Biochemist: Our target is a DUF2249 domain-containing protein from Pseudomonadota, possibly one domain of a longer chain, and the binder is a nanobody. Residues are counted straight along each chain as shown, not by an antibody numbering scheme. Here are the two sequences.

Target sequence: MNNSHPHILLDVRGLEAPEPLERVLDALAVLPLGQRLCMLIDREPHPLYGILDNNHFQYQVATLPDHRYQILIWHKD

Starting nanobody: QVQLQESGGGLVQAGGSLRLSCAASGSIRNIVLDTWYRQAPGKQREWVATMTSEDSAEYASSVEGRFTLSRDNAKNTVYLQMNSLKPEDTAVYYCNLRTIRGSYWGQGTQVTVSS

Predicted complex (target, then binder):
Amino acid sequence: MNNSHPHILLDVRGLEAPEPLERVLDALAVLPLGQRLCMLIDREPHPLYGILDNNHFQYQVATLPDHRYQILIWHKD
Amino acid sequence: QVQLQESGGGLVQAGGSLRLSCAASGSIRNIVLDTWYRQAPGKQREWVATMTSEDSAEYASSVEGRFTLSRDNAKNTVYLQMNSLKPEDTAVYYCNLRTIRGSYWGQGTQVTVSS
């Protein structure tokens, strides 16, 4: 099931500013069309959502226990 | 060809101010993150400040309250206003601009703060 839409994992938990944003943007710069980036982070990255909306990405946010977040990101068709 | 150029560095006495500029070529479009780093002789490069295209800014604790980021989109330029400078701020300052397609670095500008 998960192999039909492979995820590229980006784990930025425990990193301080500005590393989480830098790393996700670097990953998005090379993200192939049709692939998904799964970002794990330990605080909600509010500034990222506007960037994604304005640059034609779609995303899904899952709140995990202990203030952890999983953001799944892919190119908008 | 020059894609990103810092300027505004120089020699200033402690307590003084400088404004650094980071001017991007017009070919660099849709900047989403502007970050300043600095590197003193013999030390590792350290993060100074970051601003997103959504005007969210963060600063290293060593500079918060003294440094301010701003942006002039018409000139495709980011500014770092540095107030209350200390000798510890002496370093080469580097600007990094990120787009969705990649990132760009300048060559750096020297800031020297004398006591």
């Amino acid at each position: 099931m998960n192999n039909s839409h492979p995820h590229i994992l980006l784990d930025v938990r425990g990193l301080e500013a500005p590393e989480p944003l830098e790393r996700v943007l670097d990953a998005l710069a090379v993200l192939p069309l049709g692939q998904r980036l799964c970002m794990l982070i330990d605080r909600e990255p509010h500034p990222l959502y506007g960037i994604l909306d304005n640059n034609h990405f779609q995303y899904q946010v899952a709140t995990l226990p202990d203030h952890r977040y999983q953001i799944l990101i892919w190119h908008k068709d | 060809q020059v894609q990103l150029q810092e300027s505004g560095g120089g020699l200033v006495q402690a307590g003084g101010s400088l404004r650094l500029s980071c001017a991007a070529s017009g070919s660099i479009r849709n900047i989403v993150l502007d970050t300043w780093y600095r590197q003193a002789p013999g030390k590792q490069r350290e993060w100074v400040a970051t601003m997103t295209s959504e005007d969210s800014a963060e600063y290293a604790s060593s500079v918060e309250g003294r440094f301010t980021l701003s942006r002039d989109n018409a000139k495709n330029t980011v500014y770092l206003q540095m107030n209350s400078l200390k000798p510890e701020d002496t370093a080469v300052y580097y600007c990094n601009l990120r787009t969705i397609r990649g990132s760009y670095w300048g060559q750096g500008t020297q800031v020297t703060v004398s006591s």

How does the starting design sit?

Structural biologist: One caution first: every structure and every binding outcome we discuss is a plausible prediction, not a measurement. In the model, the nanobody covers a patch built mostly from two target helices. Its greasy centre includes the target's Leu21, Leu25, Leu28 and Ile51, with Phe57 on a neighbouring strand. Acidic Glu22 and Asp26 lie beside it, and Ala17, Pro18 and Pro47 lie further out.

From the binder, CDR1 supplies Val32, against the target's Leu25 and Ile51, and Leu33, against Leu21, Glu22 and Leu25. In CDR2, Thr50 meets Pro18, Ser56 meets Pro47, Glu54 contacts Gly50 and hydrogen-bonds to Asn54, and Glu58 forms a salt bridge with Arg43. In CDR3, Arg98 pairs with Asp26 and lies against Glu22, while Ile100 touches Asn55 and Phe57. Framework residues help too: Tyr37 hydrogen-bonds to Glu22, and Trp47 rests on Ala17 and Pro18.

Biochemist: Start with L33Y. The binder's Leu33 lies against the target's Leu21, Glu22 and Leu25. What does a tyrosine do there?

Structural biologist: The mutant is less likely to bind than the starting design, by the model, so the start remains the incumbent. Tyr33 still packs against Leu21 and Leu25 but leaves Glu22. Nearby, the binder's Val32 loses Leu25, Thr50 loses Pro18, and Glu54 loses its hydrogen bond to Asn54. A plausible reading is that the bulkier, more polar side chain fits this greasy spot less well and unsettles its neighbours.

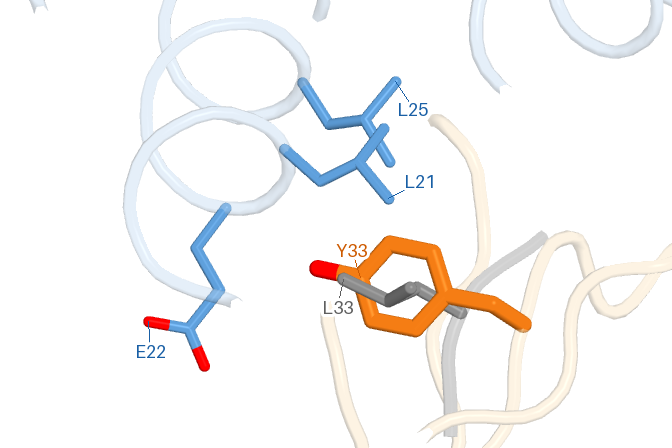
L33Y beside the target's Leu21, Glu22 and Leu25, with the old side chain in gray, the new one in orange and the target's residues in blue. Dashes in these pictures mark polar contacts in a single prediction; only those that persist from model to model count as bonds in the text.

Biochemist: Next is a triple mutant, D34S + T99S + I100F. Asp34 and Thr99 make no steady contact with the target, while Ile100 touches Asn55 and Phe57.

Structural biologist: Predicted affinity rises, and all three mutations are carried forward in a new incumbent. Ser34 and Ser99 still make no steady contact. Phe100 now reaches the target's Leu25, Leu28 and Ile51 as well as Asn55 and Phe57. The larger aromatic ring probably covers more of the greasy patch, but the three changes arrive together, so none can claim the gain alone.

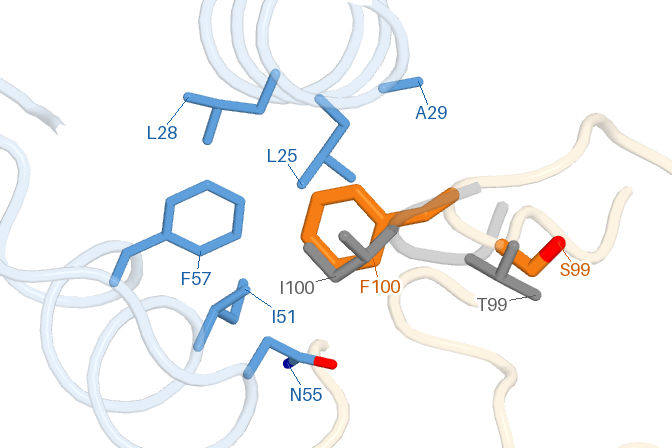
I100F and T99S, drawn with the target's Leu25, Leu28, Ala29, Ile51, Asn55 and Phe57.

Biochemist: What about S56D? Ser56 is a small CDR2 residue resting on the target's Pro47, and this mutation gives it a negative charge.

Structural biologist: It is predicted to be tolerated: the mutant scores about level with the incumbent, which stays. Asp56 keeps the contact with Pro47, and Phe100 picks up Ala29. Pro47 carries no charge, so the new one probably finds little there to attract or repel it.

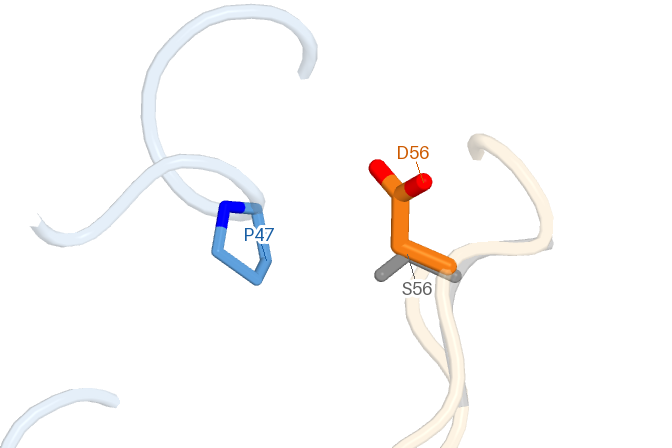
S56D beside the target's Pro47.

Biochemist: Now L33W + S56E + R98A. In the incumbent, Leu33 touches Leu21, Glu22 and Leu25, and Ser56 touches Pro47. Arg98 packs against Glu22 and Leu25 and forms salt bridges with both Glu22 and Asp26.

Structural biologist: This combination is predicted to be severely damaging, and the incumbent stands. The model doesn't settle on a trustworthy arrangement, so no new contacts can be read for any of the three. Alanine cannot replace arginine's positive charge opposite two acids, which may be part of the problem. The tryptophan and the glutamate could contribute as well, and this mutant can't separate them.

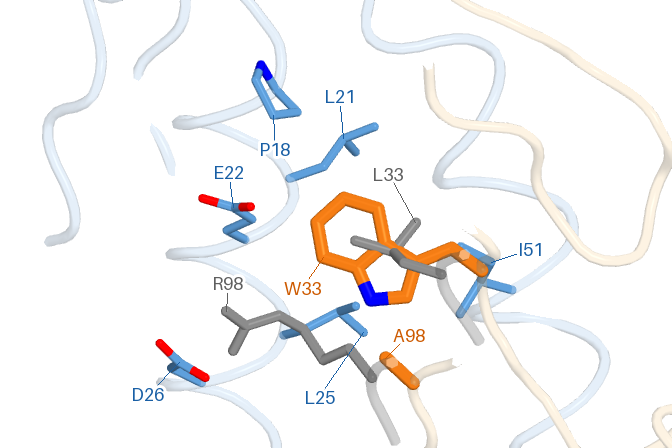
L33W and R98A, drawn with the target's Pro18, Leu21, Glu22, Leu25, Asp26 and Ile51.

Biochemist: Take F100L on its own. Phe100 covers Leu25, Leu28, Ile51, Asn55 and Phe57. Leucine is greasy too, but smaller and not aromatic.

Structural biologist: There is no clear change in predicted affinity, and the incumbent holds. Leu100 keeps only Leu25 and Asn55, so several contacts vanish without a visible penalty. Perhaps staying greasy is enough here. It also means we can't confidently credit the earlier triple mutant's gain to the phenylalanine ring.

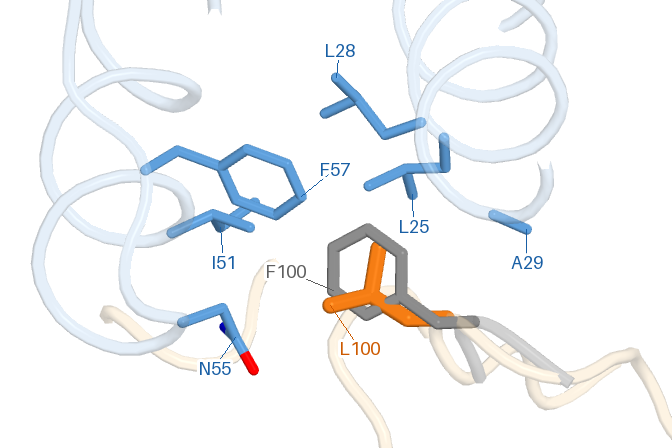
F100L, drawn with the target's Leu25, Leu28, Ala29, Ile51, Asn55 and Phe57.

Biochemist: Back to CDR1 for L33I. Leu33 still touches Leu21, Glu22 and Leu25, and isoleucine is the same size with a different branching.

Structural biologist: The model rates the two about equally, so the incumbent is unchanged. Ile33 packs against Leu21 and Leu25 and drops Glu22. Tyr33 lost Glu22 as well and fared worse, so that contact alone doesn't decide the matter. A greasy side chain of similar size is probably what lets isoleucine pass.

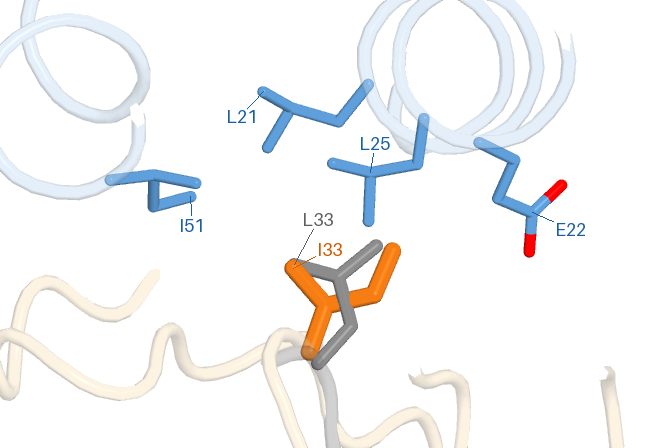
L33I, drawn with the target's Leu21, Glu22, Leu25 and Ile51.

Biochemist: S103H is different, because Ser103, late in CDR3, has no steady contact with the target. What does histidine do?

Structural biologist: By the model, this mutant is more likely to bind, and S103H joins the incumbent. His103 itself only grazes Glu22. The other shifts are mixed: Arg98 gains a hydrogen bond to the backbone of Glu22 but loses some packing on that residue, Thr52 now meets Pro47, and Tyr37 gives up its hydrogen bond to Glu22. These contacts don't fully explain the gain.

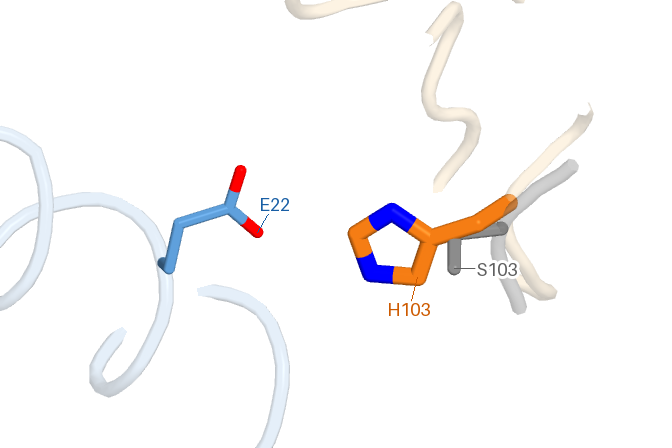
S103H beside the target's Glu22.

Biochemist: Then R98T, alone. Arg98 now hydrogen-bonds to the backbone of Glu22, forms salt bridges with Glu22 and Asp26, and packs against Leu25.

Structural biologist: The mutant scores below the incumbent, which therefore stays. Thr98 makes only slight contact with Leu25. Some compensation appears elsewhere: Tyr37 hydrogen-bonds to Glu22, His103 to Asp26, and Thr50 meets Pro18. It doesn't seem to be enough. The likely cause is the loss of a long, positively charged side chain facing two acids.

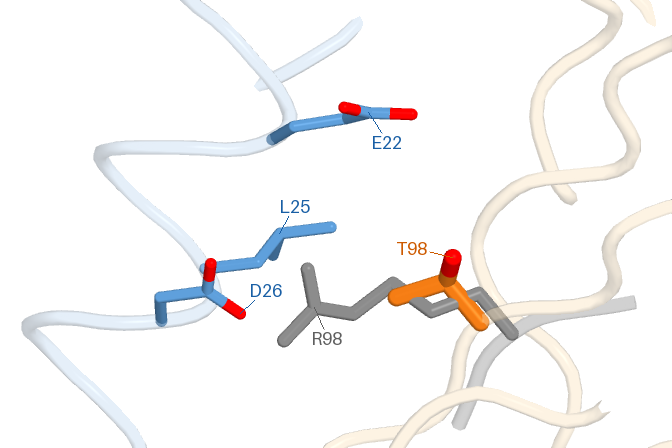
R98T, drawn with the target's Glu22, Leu25 and Asp26.

Biochemist: F100L comes round again, this time with His103 present. Phe100 has the same five partners: Leu25, Leu28, Ile51, Asn55 and Phe57. Does the background matter?

Structural biologist: Not noticeably. Predicted affinity again stays about where it was, and Phe100 remains in the incumbent. Leu100 now packs only on Phe57, while the binder's Arg101 packs on Ala29 and hydrogen-bonds to its backbone. Those new contacts may offset some of the lost packing. In both backgrounds, leucine is an acceptable greasy substitute.

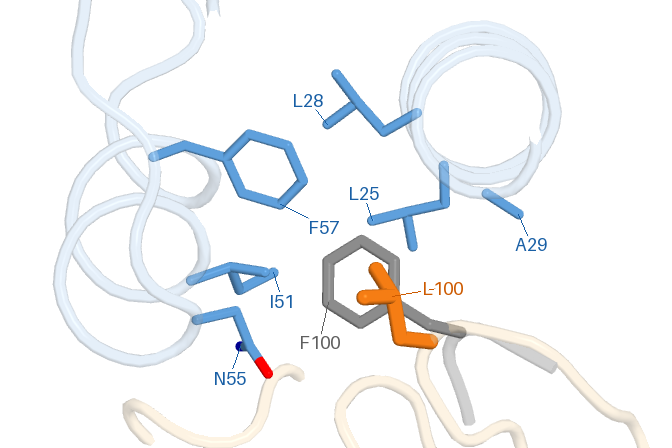
F100L in the background containing His103, drawn with the target's Leu25, Leu28, Ala29, Ile51, Asn55 and Phe57.

Biochemist: Consider E58D. Glu58 in CDR2 forms a salt bridge with the target's Arg43. Aspartate keeps the charge on a shorter side chain.

Structural biologist: The mutation is predicted to be neutral, with the incumbent retained. Asp58 makes only faint contact with Ala17 and Arg43, and the salt bridge is no longer seen. The shorter reach probably explains that loss, and the flat result suggests the bridge contributes little to predicted binding.

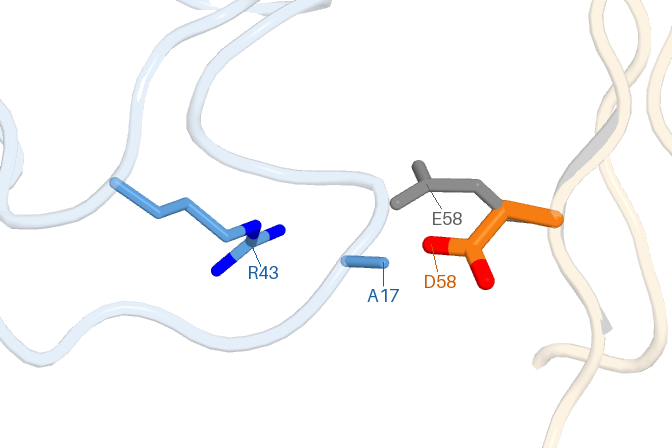
E58D, drawn with the target's Ala17 and Arg43.

Biochemist: And E54F? Glu54 packs on Gly50 and hydrogen-bonds to Asn54, and phenylalanine swaps that polar group for a greasy ring.

Structural biologist: That one is predicted to be damaging, so Glu54 stays in the incumbent. Phe54 actually touches more of the target, packing on Gly50, Ile51 and Asn54, yet it cannot make the side-chain hydrogen bond to Asn54. Losing that polar partnership is the likeliest reason.

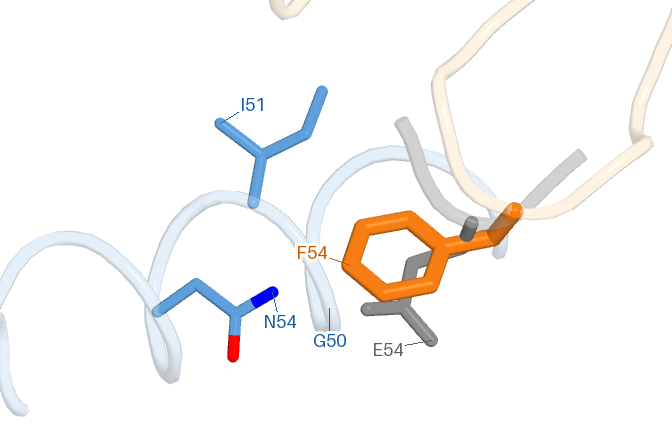
E54F, drawn with the target's Gly50, Ile51 and Asn54.

Biochemist: Another triple: T52I + E58D + R98E. Thr52 packs on Pro47 and Ile51, Glu58 bridges to Arg43, and Arg98 holds Glu22 and Asp26 while packing on Leu25.

Structural biologist: Predicted affinity falls a long way, and the incumbent survives. With no reliable pose, we can't say what the new side chains touch. E58D is neutral alone, so it is an unlikely sole culprit. R98E puts a negative charge where the target already has two, and repulsion is a reasonable suspicion. T52I remains untested by itself, so the blame stays shared.

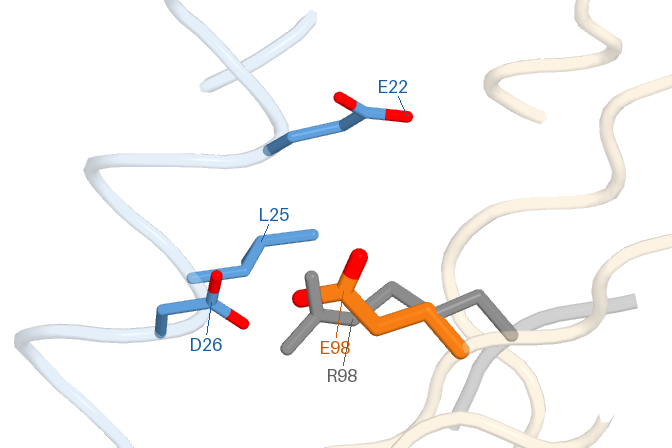
R98E, drawn with the target's Glu22, Leu25 and Asp26.

Biochemist: Position 58 once more, with E58Q. Glutamine is about as long as glutamate but uncharged, so the salt bridge to Arg43 can't form.

Structural biologist: Again the mutant and the incumbent are hard to tell apart, and the incumbent is kept. Gln58 brushes Ala17 and Leu21. Together with E58D, this supports the inference that neither the charge nor the Arg43 bridge is essential to the predicted binding.

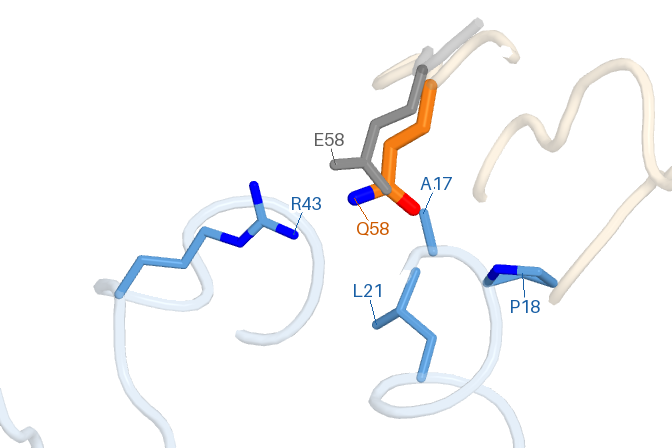
E58Q, drawn with the target's Ala17, Pro18, Leu21 and Arg43.

Biochemist: S56V replaces the small polar Ser56, resting on Pro47, with a greasy branched side chain.

Structural biologist: It is tolerated, by the model, with no meaningful change and no new incumbent. Val56 still packs on Pro47, although Leu33 loses its contact with Glu22. Aspartate was equally acceptable here, so this spot seems relaxed about polarity, at least for modest side chains.

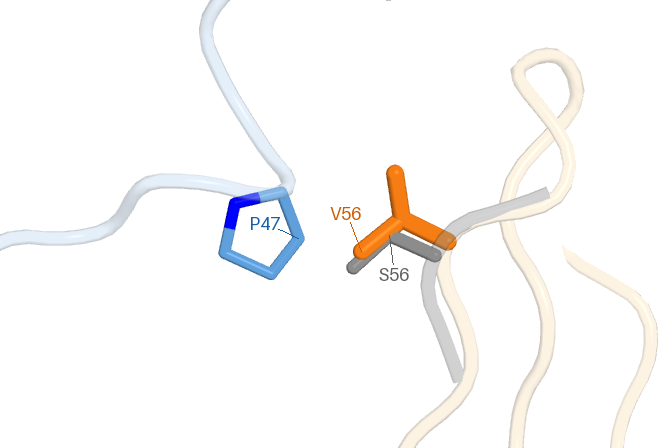
S56V beside the target's Pro47.

Biochemist: T52V looks subtle. Thr52 packs on Pro47 and Ile51, and valine has nearly the same shape without the hydroxyl.

Structural biologist: Subtle on paper, yet the mutant is less likely to bind, by the model, and Thr52 remains. Val52 keeps both partners and adds Leu21. Thr50 also gains Pro18, and His103 a hydrogen bond to Glu22. Against that, Glu54 loses both its packing on Gly50 and its hydrogen bond to Asn54. That loss may explain the drop, as it fits the result for E54F.

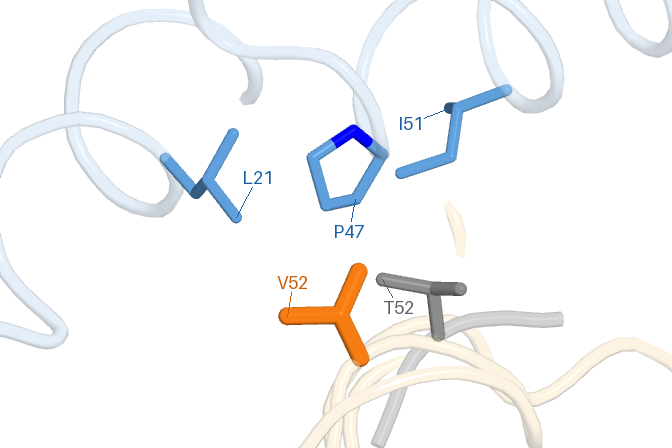
T52V, drawn with the target's Leu21, Pro47 and Ile51.

Biochemist: Now L33Y + S56M + F100E. Leu33 touches Leu21, Glu22 and Leu25, Ser56 touches Pro47, and Phe100 spans Leu25, Leu28, Ile51, Asn55 and Phe57.

Structural biologist: The mutant scores far below the incumbent, which is untouched. Its modelled pose is too uncertain to yield contacts. L33Y was unfavourable alone in an earlier background, and F100E places a charge against a mostly greasy surface, so both are suspects. S56M hasn't been seen separately, and the shares can't be divided.

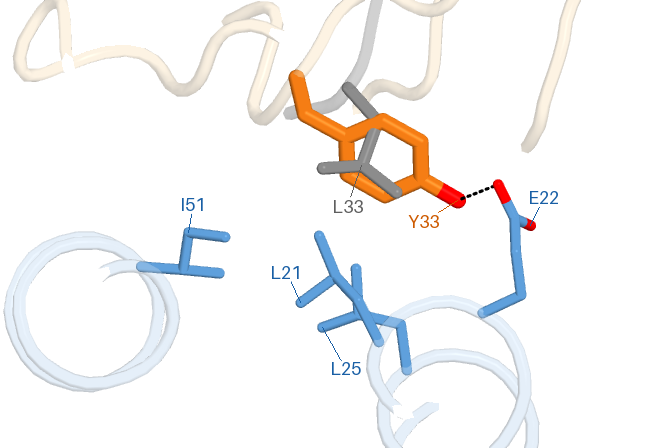
L33Y in the triple mutant, drawn with the target's Leu21, Glu22, Leu25 and Ile51.

Biochemist: Next, T35V + E54D + F100S. Thr35 barely reaches Glu22, Glu54 packs on Gly50 and hydrogen-bonds to Asn54, and Phe100 has its usual five partners.

Structural biologist: A large predicted loss, so none of these mutations is adopted. Once more, the model offers no dependable placement. Serine is small and polar, a poor replacement for a broad greasy contact, which may matter most. Still, E54D alters a sensitive position, and nothing here isolates either one.

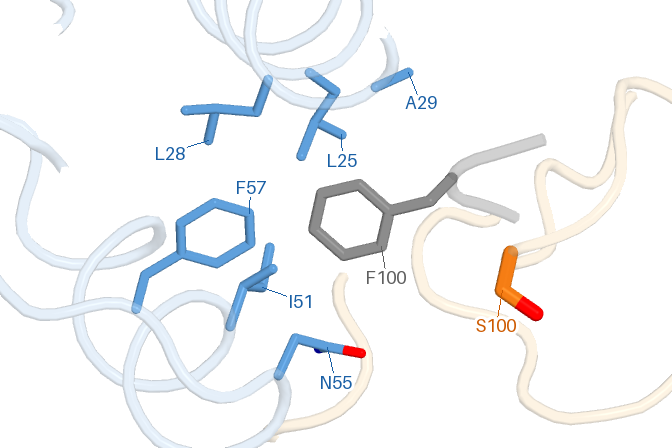
F100S laid onto the earlier design's pose, drawn with the target's Leu25, Leu28, Ala29, Ile51, Asn55 and Phe57.

Biochemist: And F100W? Phe100 packs on Leu25, Leu28, Ile51, Asn55 and Phe57. Tryptophan is larger, still aromatic, and can hydrogen-bond.

Structural biologist: It is predicted to be advantageous, and this single mutation makes a new incumbent. Trp100 keeps all five partners, adds Ala29 and hydrogen-bonds to Asn55. Glu54 also packs on Asn54, and Glu58 on Pro47. The broader aromatic surface, with a polar group that Asn55 can engage, is a sensible explanation.

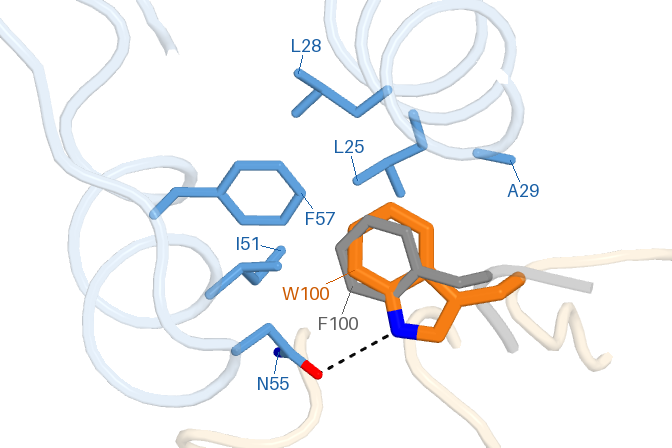
F100W, drawn with the target's Leu25, Leu28, Ala29, Ile51, Asn55 and Phe57.

Biochemist: So where does the series end?

Structural biologist: With that mutant as the overall best. It carries D34S, T99S, S103H and, at position 100, tryptophan in place of the original isoleucine. The model places it far above the starting design.

Final nanobody: QVQLQESGGGLVQAGGSLRLSCAASGSIRNIVLSTWYRQAPGKQREWVATMTSEDSAEYASSVEGRFTLSRDNAKNTVYLQMNSLKPEDTAVYYCNLRSWRGHYWGQGTQVTVSS

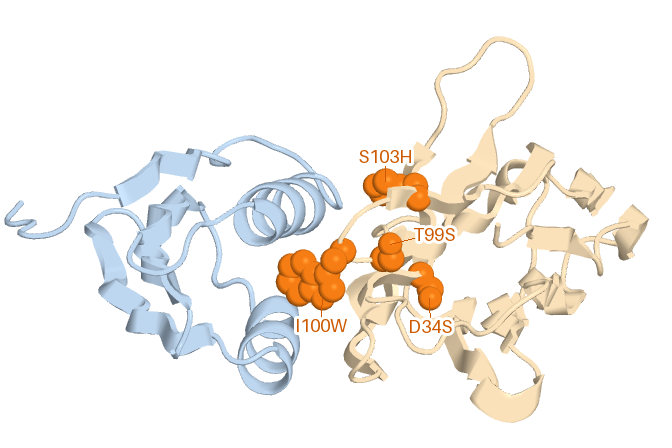
The whole final complex, with the target in pale blue, the binder in pale orange and the side chains that differ from the start shown as orange spheres.

Biochemist: What, then, does this target want from a binder?

Structural biologist: At binder position 100, the predictions favor a broad, greasy side chain over the target's Leu25, Leu28, Ile51 and Phe57. Tryptophan does best, and phenylalanine and leucine are roughly interchangeable. Glutamate and serine appear only in failed combinations, so caution there is sensible but unproven.

At position 98, they favor arginine facing Glu22 and Asp26. Threonine is worse alone, while alanine and glutamate occur only in poor combinations. Position 33 suits leucine or isoleucine. Tyrosine is worse, and tryptophan is suspect but never isolated.

Biochemist: And CDR2?

Structural biologist: Keep Glu54, with its hydrogen bond to Asn54, and Thr52 beside it. Replacing either with the greasy residue tried alone lowers predicted affinity. Position 56 accepts serine, aspartate or valine against Pro47, while the larger glutamate and methionine are unresolved. Position 58 has latitude too, since aspartate and glutamine both pass. Histidine at 103 is favored, though its contacts don't tell us why.

The broad lesson is to match character before counting contacts: greasy against the leucine-rich centre, positive against the acids, polar beside Asn54. Phe54 gains contacts and does worse, while Leu100 loses them and holds level.